A lysine on an exposed strand sat at the centre of this site, offering its backbone for pairing and its long, charged side chain for packing. It belonged to the target, a thioredoxin from Cytophagales, and the binder facing it was a 125-residue nanobody. Every structure and outcome here was computed, and none was measured in an assay.

The target sequence: MEVKPSFQEIIQSETPVLVDFYADWCGPCQAMTPVITDFSSEMGELVKVIKINVDTNPAVASTFNVRGIPTFIVFKNGEAVSRQSGMMPVAALRSMVEPHLVK

The starting nanobody: QVQLVESGGGSVQAGGSLRLSCAASGRTSSIYLMAWFRQAPGKERENVAVIEWRGGSTYYAESVKGRFTISRDNAKNTVYLQMNSLKPEDTAVYYCAALGTRGVISFDFDEYNYWGQGTQVTVSS

Modelled complex:
């Protein structure tokens, strides 16, 4: 199973990595753009946020069994530690990462 | 609001080196990522390297890792791509791109807000 080297490197981080799986044809994904932007600004260096287009990165989407979009997966130390699909507000994204923040 | 201008492209023999530059102007304080992409004839545009504007973390495509280096000069608002040990497979139009105001890392070209016009790199065997 091949995953882009930069992606594998990033998800090994002790800092939580929130991955937003999306596609260009996905209206709800587009609606999440300002939410993701606000979330990333709020978290600053506490969380890395990455967007992955499932159409141009099918191997990554397949590896993590992404079936619906948007899907959000939190990684820490190479492991998926939280997962949720569908539109959500900043507070929900915060709840996904908060237990995993480096203290 | 951000303008990007590439330079440094050209023709070189395999094994040679080139250094590309990308000067950013305008509202450069809003830049979060700078990146290099490339597009060979008949191929999709692909990420080559990314640099986080703050902190300086760098990321590379596997095909260029160890040969290419992305860097920035904060005083000049300029990003560089040092390309060593060039191969014919590196022949492409190279594009500088920036992702503004948002703290999101992306390797997908459709997420980048600002683009230069591109510079041709040709590597002959």
């Amino acid at each position: 199973m091949e995953v882009k080297p930069s992606f594998q490197e990033i998800i090994q981080s002790e800092t939580p990595v929130l991955v937003d799986f999306y596609a260009d044809w996905c209206g709800p994904c587009q609606a999440m753009t300002p939410v993701i932007t606000d979330f990333s600004s709020e978290m600053g260096e506490l969380v890395k946020v990455i967007k992955i287009n499932v159409d141009t990165n099918p191997a990554v989407a397949s590896t993590f069994n992404v079936r619906g979009i948007p899907t959000f997966i939190v990684f820490k130390n190479g492991e998926a530690v939280s997962r949720q699909s569908g539109m959500m507000p900043v507070a929900a994204l915060r709840s996904m990462v908060e237990p995993h923040l480096v203290k | 609001q951000v303008q990007l201008v590439e330079s440094g492209g050209g023709s070189v023999q395999a094994g040679g080196s080139l250094r590309l530059s990308c000067a950013a102007s305008g509202r450069t304080s809003s830049i979060y990522l700078m990146a290099w992409f490339r597009q060979a004839p008949g191929k999709e545009r692909e990420n080559v390297a990314v640099i986080e504007w703050r902190g300086g973390s760098t990321y590379y495509a596997e095909s260029v890792k160890g040969r290419f280096t992305i860097s920035r000069d904060n005083a000049k608002n300029t990003v560089y791509l040092q390309m060593n040990s060039l191969k014919p497979e590196d022949t492409a139009v190279y594009y500088c791109a920036a992702l503004g105001t948002r703290g999101v890392i992306s390797f997908d070209f459709d997420e980048y807000n600002y683009w230069g016009q591109g510079t041709q790199v040709t590597v002959s065997s």

That lysine was K51, counting straight along each chain with no antibody numbering scheme. In the starting model, the binder's CDR3 lay along the strand, with I105 pairing backbone to backbone with target V49 and K51. Binder D108, D110 and E111 met a polar patch around target Y22 and N53. From CDR2, E52 and Y59 reached target K48, while binder Y59 and F107 both rested against target I10.

Swapping in V104P/F107Y/D108Y left the first mutant a far weaker predicted binder. V104 had leaned on target V49 and K51, F107 on target S6 and I10, and D108 had hydrogen-bonded to target N53, T56 and N57. The mutant could not be placed reliably. Proline may have distorted the pairing strand, or the tyrosines may have crowded their sites, but the edits could not be separated.

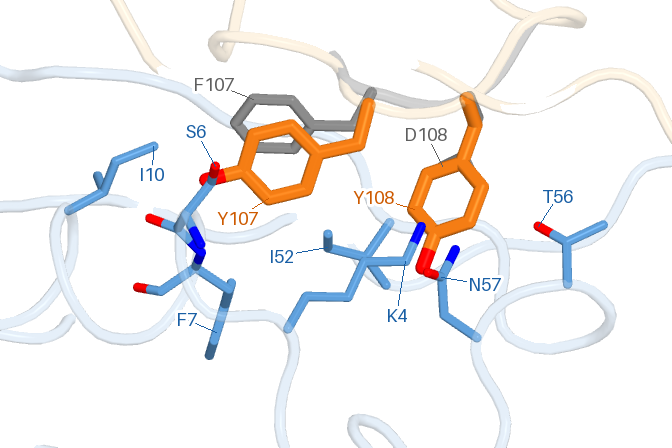
Binder D108Y and F107Y are laid onto the earlier pose near target S6, I10, T56 and N57, with old side chains gray, new ones orange and target residues blue. In every panel, a dashed line is a polar contact in that particular model; the text follows the consensus of the predictions, so the two can differ.

The takeaway for T101A/R102S/D108S was that predicted binding deteriorated sharply. Binder T101 had made no lasting contact and R102 had only brushed target T37, whereas D108 had been well engaged with the polar patch. That made the shorter, uncharged serine at 108 the natural suspect, although no dependable pose emerged to support the idea.

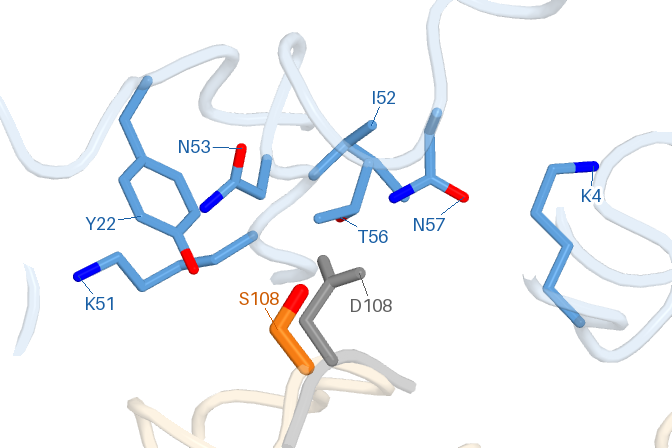
Binder D108S is shown near target Y22, N53, T56 and N57.

The E111R mutant was predicted to lose affinity. The CDR3 glutamate had hydrogen-bonded to target Y22 and formed a salt bridge with target K51, lying against both. Where arginine settled was uncertain, but a longer, positive side chain probably made a poor neighbour for that lysine.

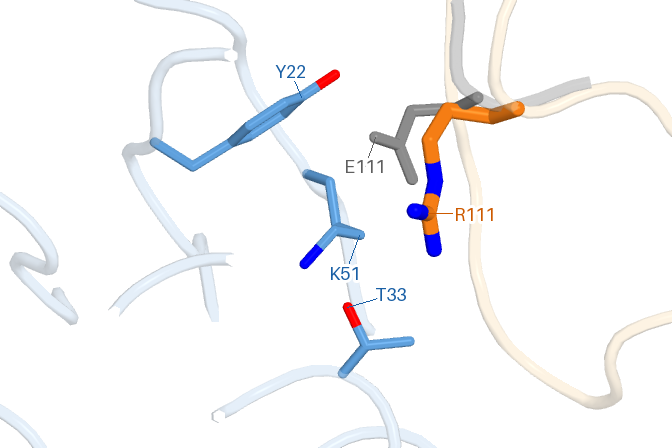
Binder E111R is shown with target Y22, T33 and K51.

I105M appeared highly detrimental to modelled binding. The isoleucine had sat in the middle of the strand pairing, its side chain against target I50, and with methionine the complex had no well-defined arrangement. Both residues offer the same backbone groups, so the likely difference was shape: branched isoleucine favors an extended strand, while methionine is longer and more flexible.

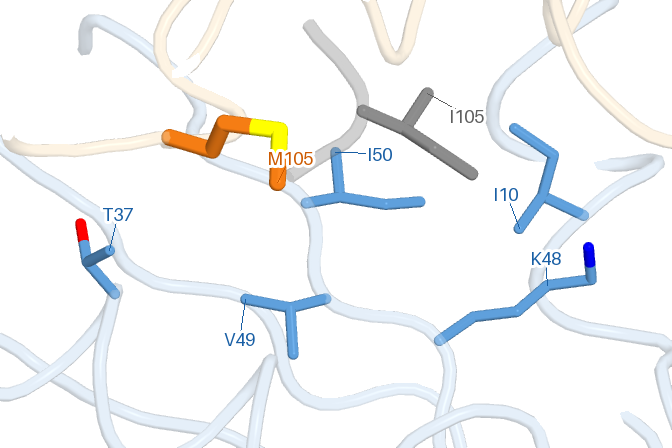
Binder I105M is laid onto the earlier pose beside target K48, V49 and I50.

On a quick pass, Y59I seemed to hurt predicted binding. This CDR2 tyrosine had done double duty, covering target I10 and hydrogen-bonding to target K48. Isoleucine kept the hydrophobic character but lacked the ring's reach and the hydroxyl. That may have explained the loss, though the new contacts could not be read with confidence.

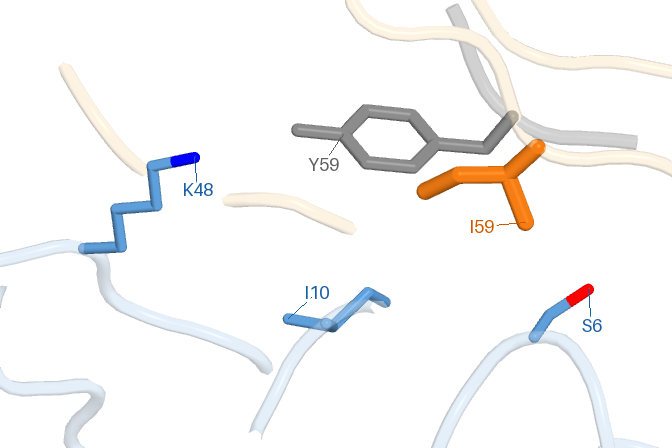
Binder Y59I is shown with target S6, I10 and K48.

Swapping in R102A/I105T/D108Y made the nanobody a much weaker binder in the prediction, with no trustworthy pose. R102 had been peripheral, but I105 had held the target strand and D108 the polar patch. Threonine put a hydroxyl where target I50 had met hydrocarbon, and tyrosine replaced a compact acid with a bulky ring. Either could have been costly.

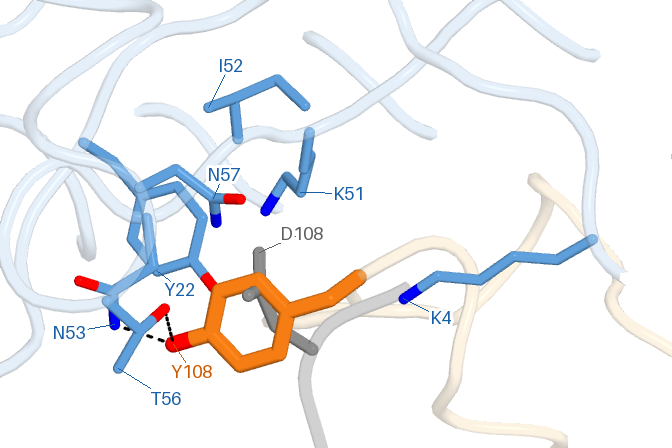
Binder D108Y is shown near target Y22, N53, T56 and N57.

For Y59N, the takeaway was a steep fall in computed binding. Asparagine can form hydrogen bonds, but it was probably too short and polar to cover target I10 and reach target K48 as tyrosine had. Its placement was unresolved. Set beside the milder loss with isoleucine, this suggested that hydrophobic bulk mattered here.

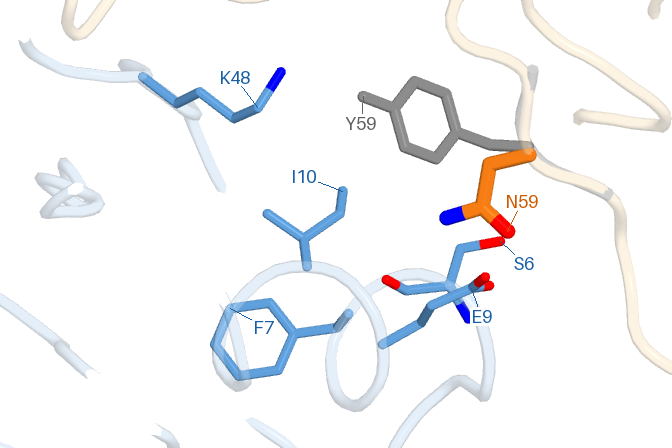
Binder Y59N is overlaid on the earlier pose near target E9, I10 and K48.

The Y59I/D110Y/E111F mutant lost a great deal of predicted affinity. It repeated an edit that had already hurt alone, and replaced the acids that had bonded to target Y22, N53 and K51 with aromatic rings. No convincing complex formed, and the rings plausibly suited that polar surface badly. The starting design was still the running best.

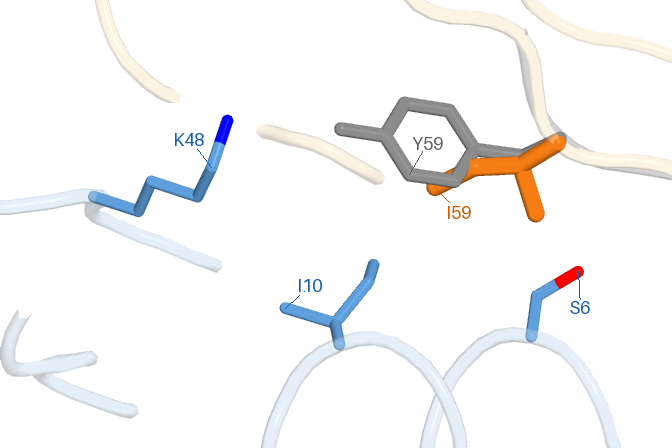
Binder Y59I is laid onto the earlier pose beside target S6, I10 and K48.

E111Q appeared beneficial to predicted binding, and this mutant became the running best. Glutamine kept the hydrogen bond to target Y22 and the packing against target Y22 and K51, giving up only the salt bridge. The contacts alone did not explain the gain. Perhaps removing a charge eased repulsion in a region crowded with acids, including binder D108 and D110 and target D24.

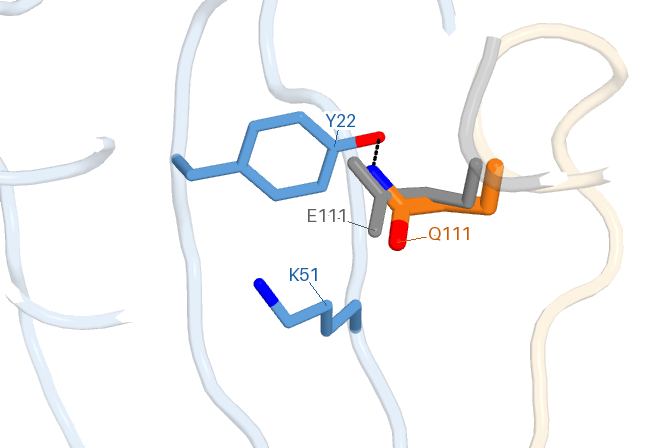
Binder E111Q is shown with target Y22 and K51.

At a glance, Q111D seemed neutral for modelled binding, so glutamine stayed. Aspartate restored a salt bridge to target K51 but let go of target Y22, and the pose shifted. Binder F107 moved from target S6 toward I52, and binder D108 gained a bond to target Y22 while nearing the like charge of target D24. Framework contacts with target P5 and S6 were lost. The changes apparently cancelled out.

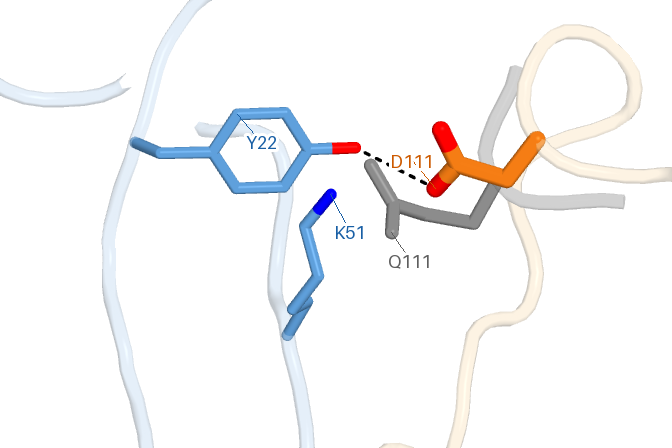
Binder Q111D is shown with target Y22 and K51.

Swapping in G55R/T101G/G103P produced a far stronger predicted binder, and all three edits joined E111Q in the running best. In CDR2, where glycine had made no steady contact, R55 bonded to the backbone of target G44 and V47 and lay along target K48. P103 kept the backbone hydrogen bond to target S40 and added packing against S40 and S41 on that helix. Binder position 101 grazed target T37 before and after. Proline may also have stiffened CDR3 in a useful shape, but this mutant alone could not assign credit.

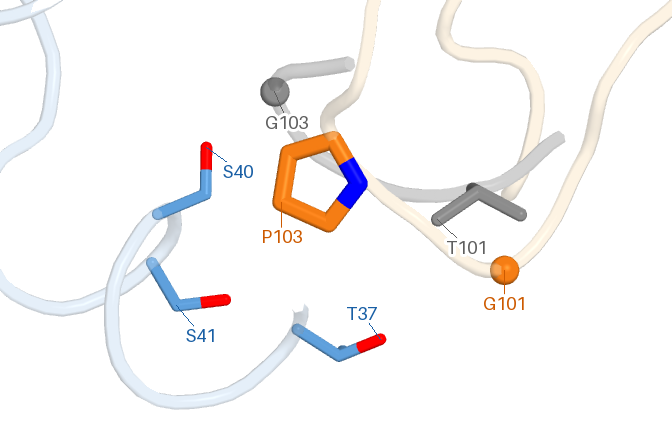
Binder G103P and T101G are shown beside target T37, S40 and S41.

The takeaway for R55Q/Y59M/F107W was that expected binding deteriorated badly. The edits removed the arginine that had reached the target backbone and the tyrosine that had spanned target I10 and K48, and enlarged the ring beside target S6 and I10. Without a credible pose, crowding by tryptophan remained a guess, though the loss matched earlier replacements of Y59.

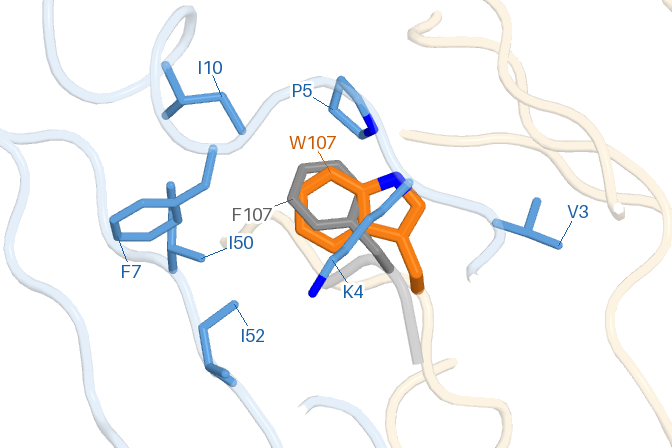
Binder F107W is shown among target P5, F7, I10, I50 and I52.

The Q111D mutant, made this time on the newer running best, lost predicted affinity. Again aspartate traded target Y22 for a salt bridge with target K51, and binder D108 bonded to Y22 while approaching target D24. Now, however, binder R55 and D108 lost their bonds to the backbone of target G44 and N53 respectively, and binder I105 slipped off target K48. An edit tolerated in one background had carried a cost in another.

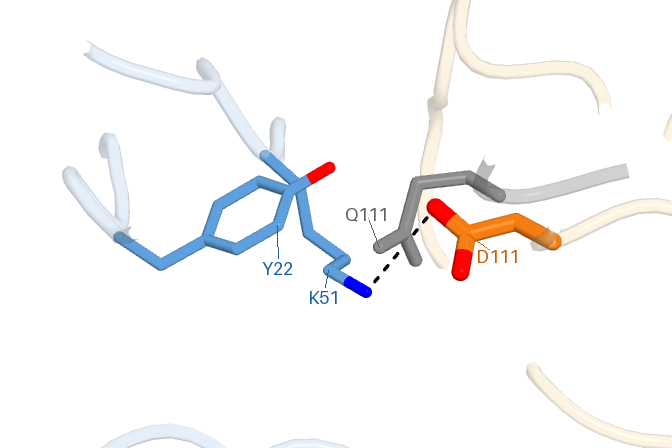
Binder Q111D is shown beside target Y22 and K51.

R55G appeared inconsequential for computed binding, and the running best kept its arginine. Returning to glycine erased the contacts with target G44, V47 and K48, along with the hydrogen bond from binder Y59 to K48. Those interactions had looked persuasive but apparently brought little net benefit, which pointed to T101G, G103P or both as the source of the earlier gain.

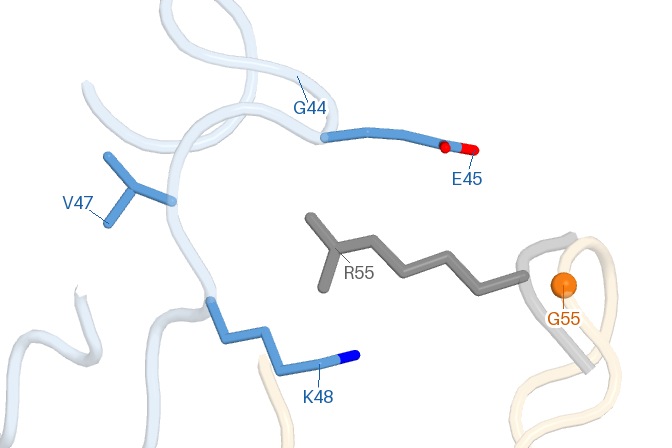
Binder R55G is shown with target G44, E45, V47 and K48.

On a quick pass, R55G/R102S/P103G seemed to weaken predicted binding. G55 again made no lasting contact, and S102 only brushed target T37. G103 kept its backbone bond to target S40 but lost the packing on S40 and S41. Elsewhere, binder Y59 and I105 lost contacts with target K48, while binder Q111 gained a bond to target K51. Since R55G alone had been neutral, suspicion fell on the CDR3 edits, especially the loss of proline.

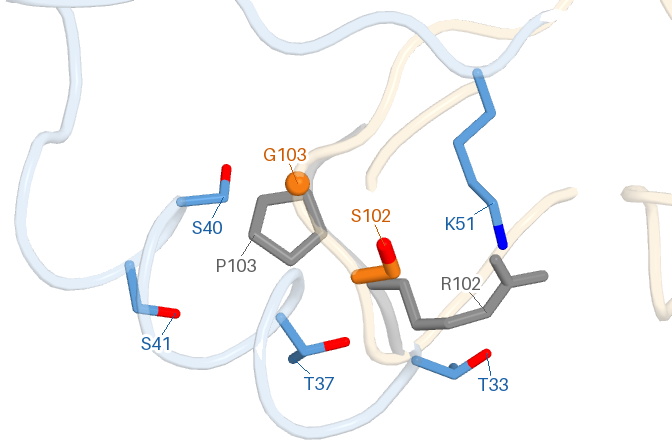
Binder P103G and R102S are shown near target T37, S40 and S41.

Swapping in Y59I/I105F/S106G left a far weaker binder in the model, one with no settled position on the target. Y59I had already been unfavorable, and phenylalanine may have been too bulky where I105 had fitted against target K48 and I50. S106 had scarcely met target K51, but glycine there could have loosened the neighbouring strand pairing.

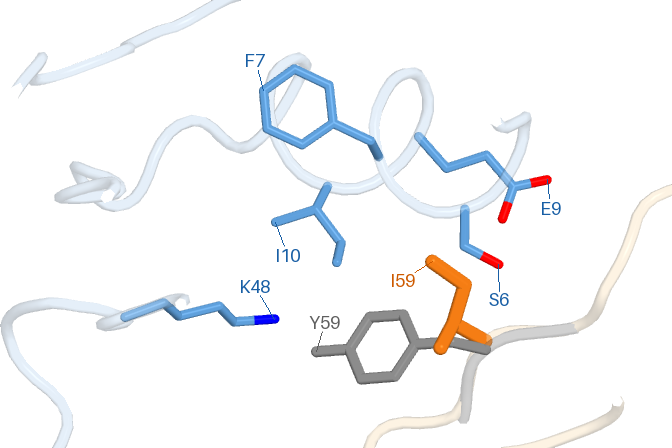
Binder Y59I is overlaid on the earlier pose near target S6, I10 and K48.

For R102S/S106V/D110N, the takeaway was that predicted binding improved, giving a new running best. S102 hydrogen-bonded to and nestled against target T37, which arginine had only skimmed, and V106 packed against target K51. D110 had bonded to target Y22 and N53 while sitting near the negative charge of target D24; N110 instead bonded to D24 itself. Binder F107 gained target I52 and binder D108 gained target Y22, while binder V104 and I105 shed some packing. Relief of repulsion and a strand-favoring valine were both plausible contributors, though neither was tested alone.

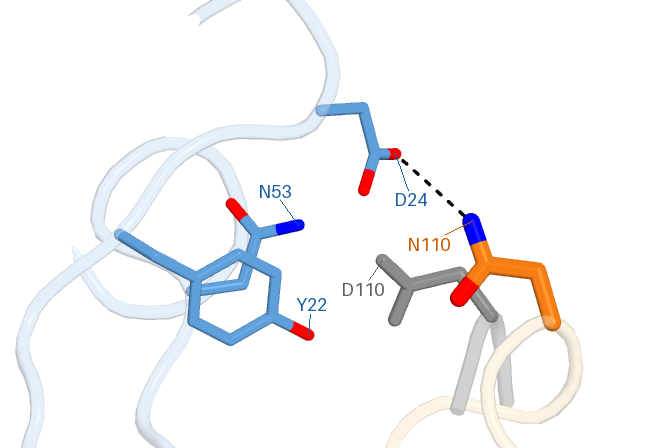
Binder D110N is shown with target Y22, D24 and N53.

That mutant was the overall best, carrying G55R/T101G/R102S/G103P/S106V/D110N/Q111 relative to the start, with the glutamine inherited from E111Q. Its predicted binding was far better than the starting design's, and its interface was modelled with confidence.

The final sequence: QVQLVESGGGSVQAGGSLRLSCAASGRTSSIYLMAWFRQAPGKERENVAVIEWRRGSTYYAESVKGRFTISRDNAKNTVYLQMNSLKPEDTAVYYCAALGGSPVIVFDFNQYNYWGQGTQVTVSS

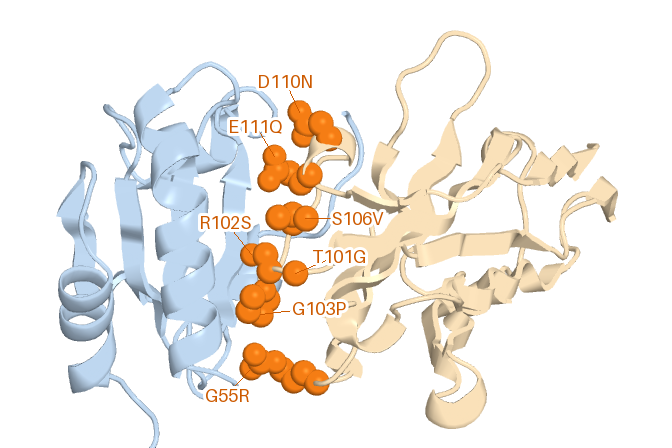
The whole final complex is shown with the target pale blue, the binder pale orange and the side chains that differ from the start as orange spheres.

So what did this target want from a binder? The predictions favored a CDR3 paired with the target strand at V49 and K51, with isoleucine at binder position 105 and valines on either side. They favored tyrosine at binder 59 against target I10, probably more for its ring than its hydrogen bond, which the final model lacked. Binder F107 against target I10 and I52, and binder D108 bonded to target Y22, N53 and T56, also looked worth keeping, although they were changed only alongside other edits. The salt bridges from binder E52 and K65 to target K48 and E9 persisted but were never tested.

Around that core, the predictions favored compact residues against the target helix, with proline at binder 103 and serine at 102, each supported only by combined edits. Near target Y22, D24 and K51 they favored neutral amides at binder 110 and 111, with the direct evidence at 111. Arginine at binder 55 appeared optional. What the predictions argued against was replacing binder Y59 or I105, putting arginine or the short aspartate at 111, and, less certainly, pushing aromatic rings into the target's polar patch.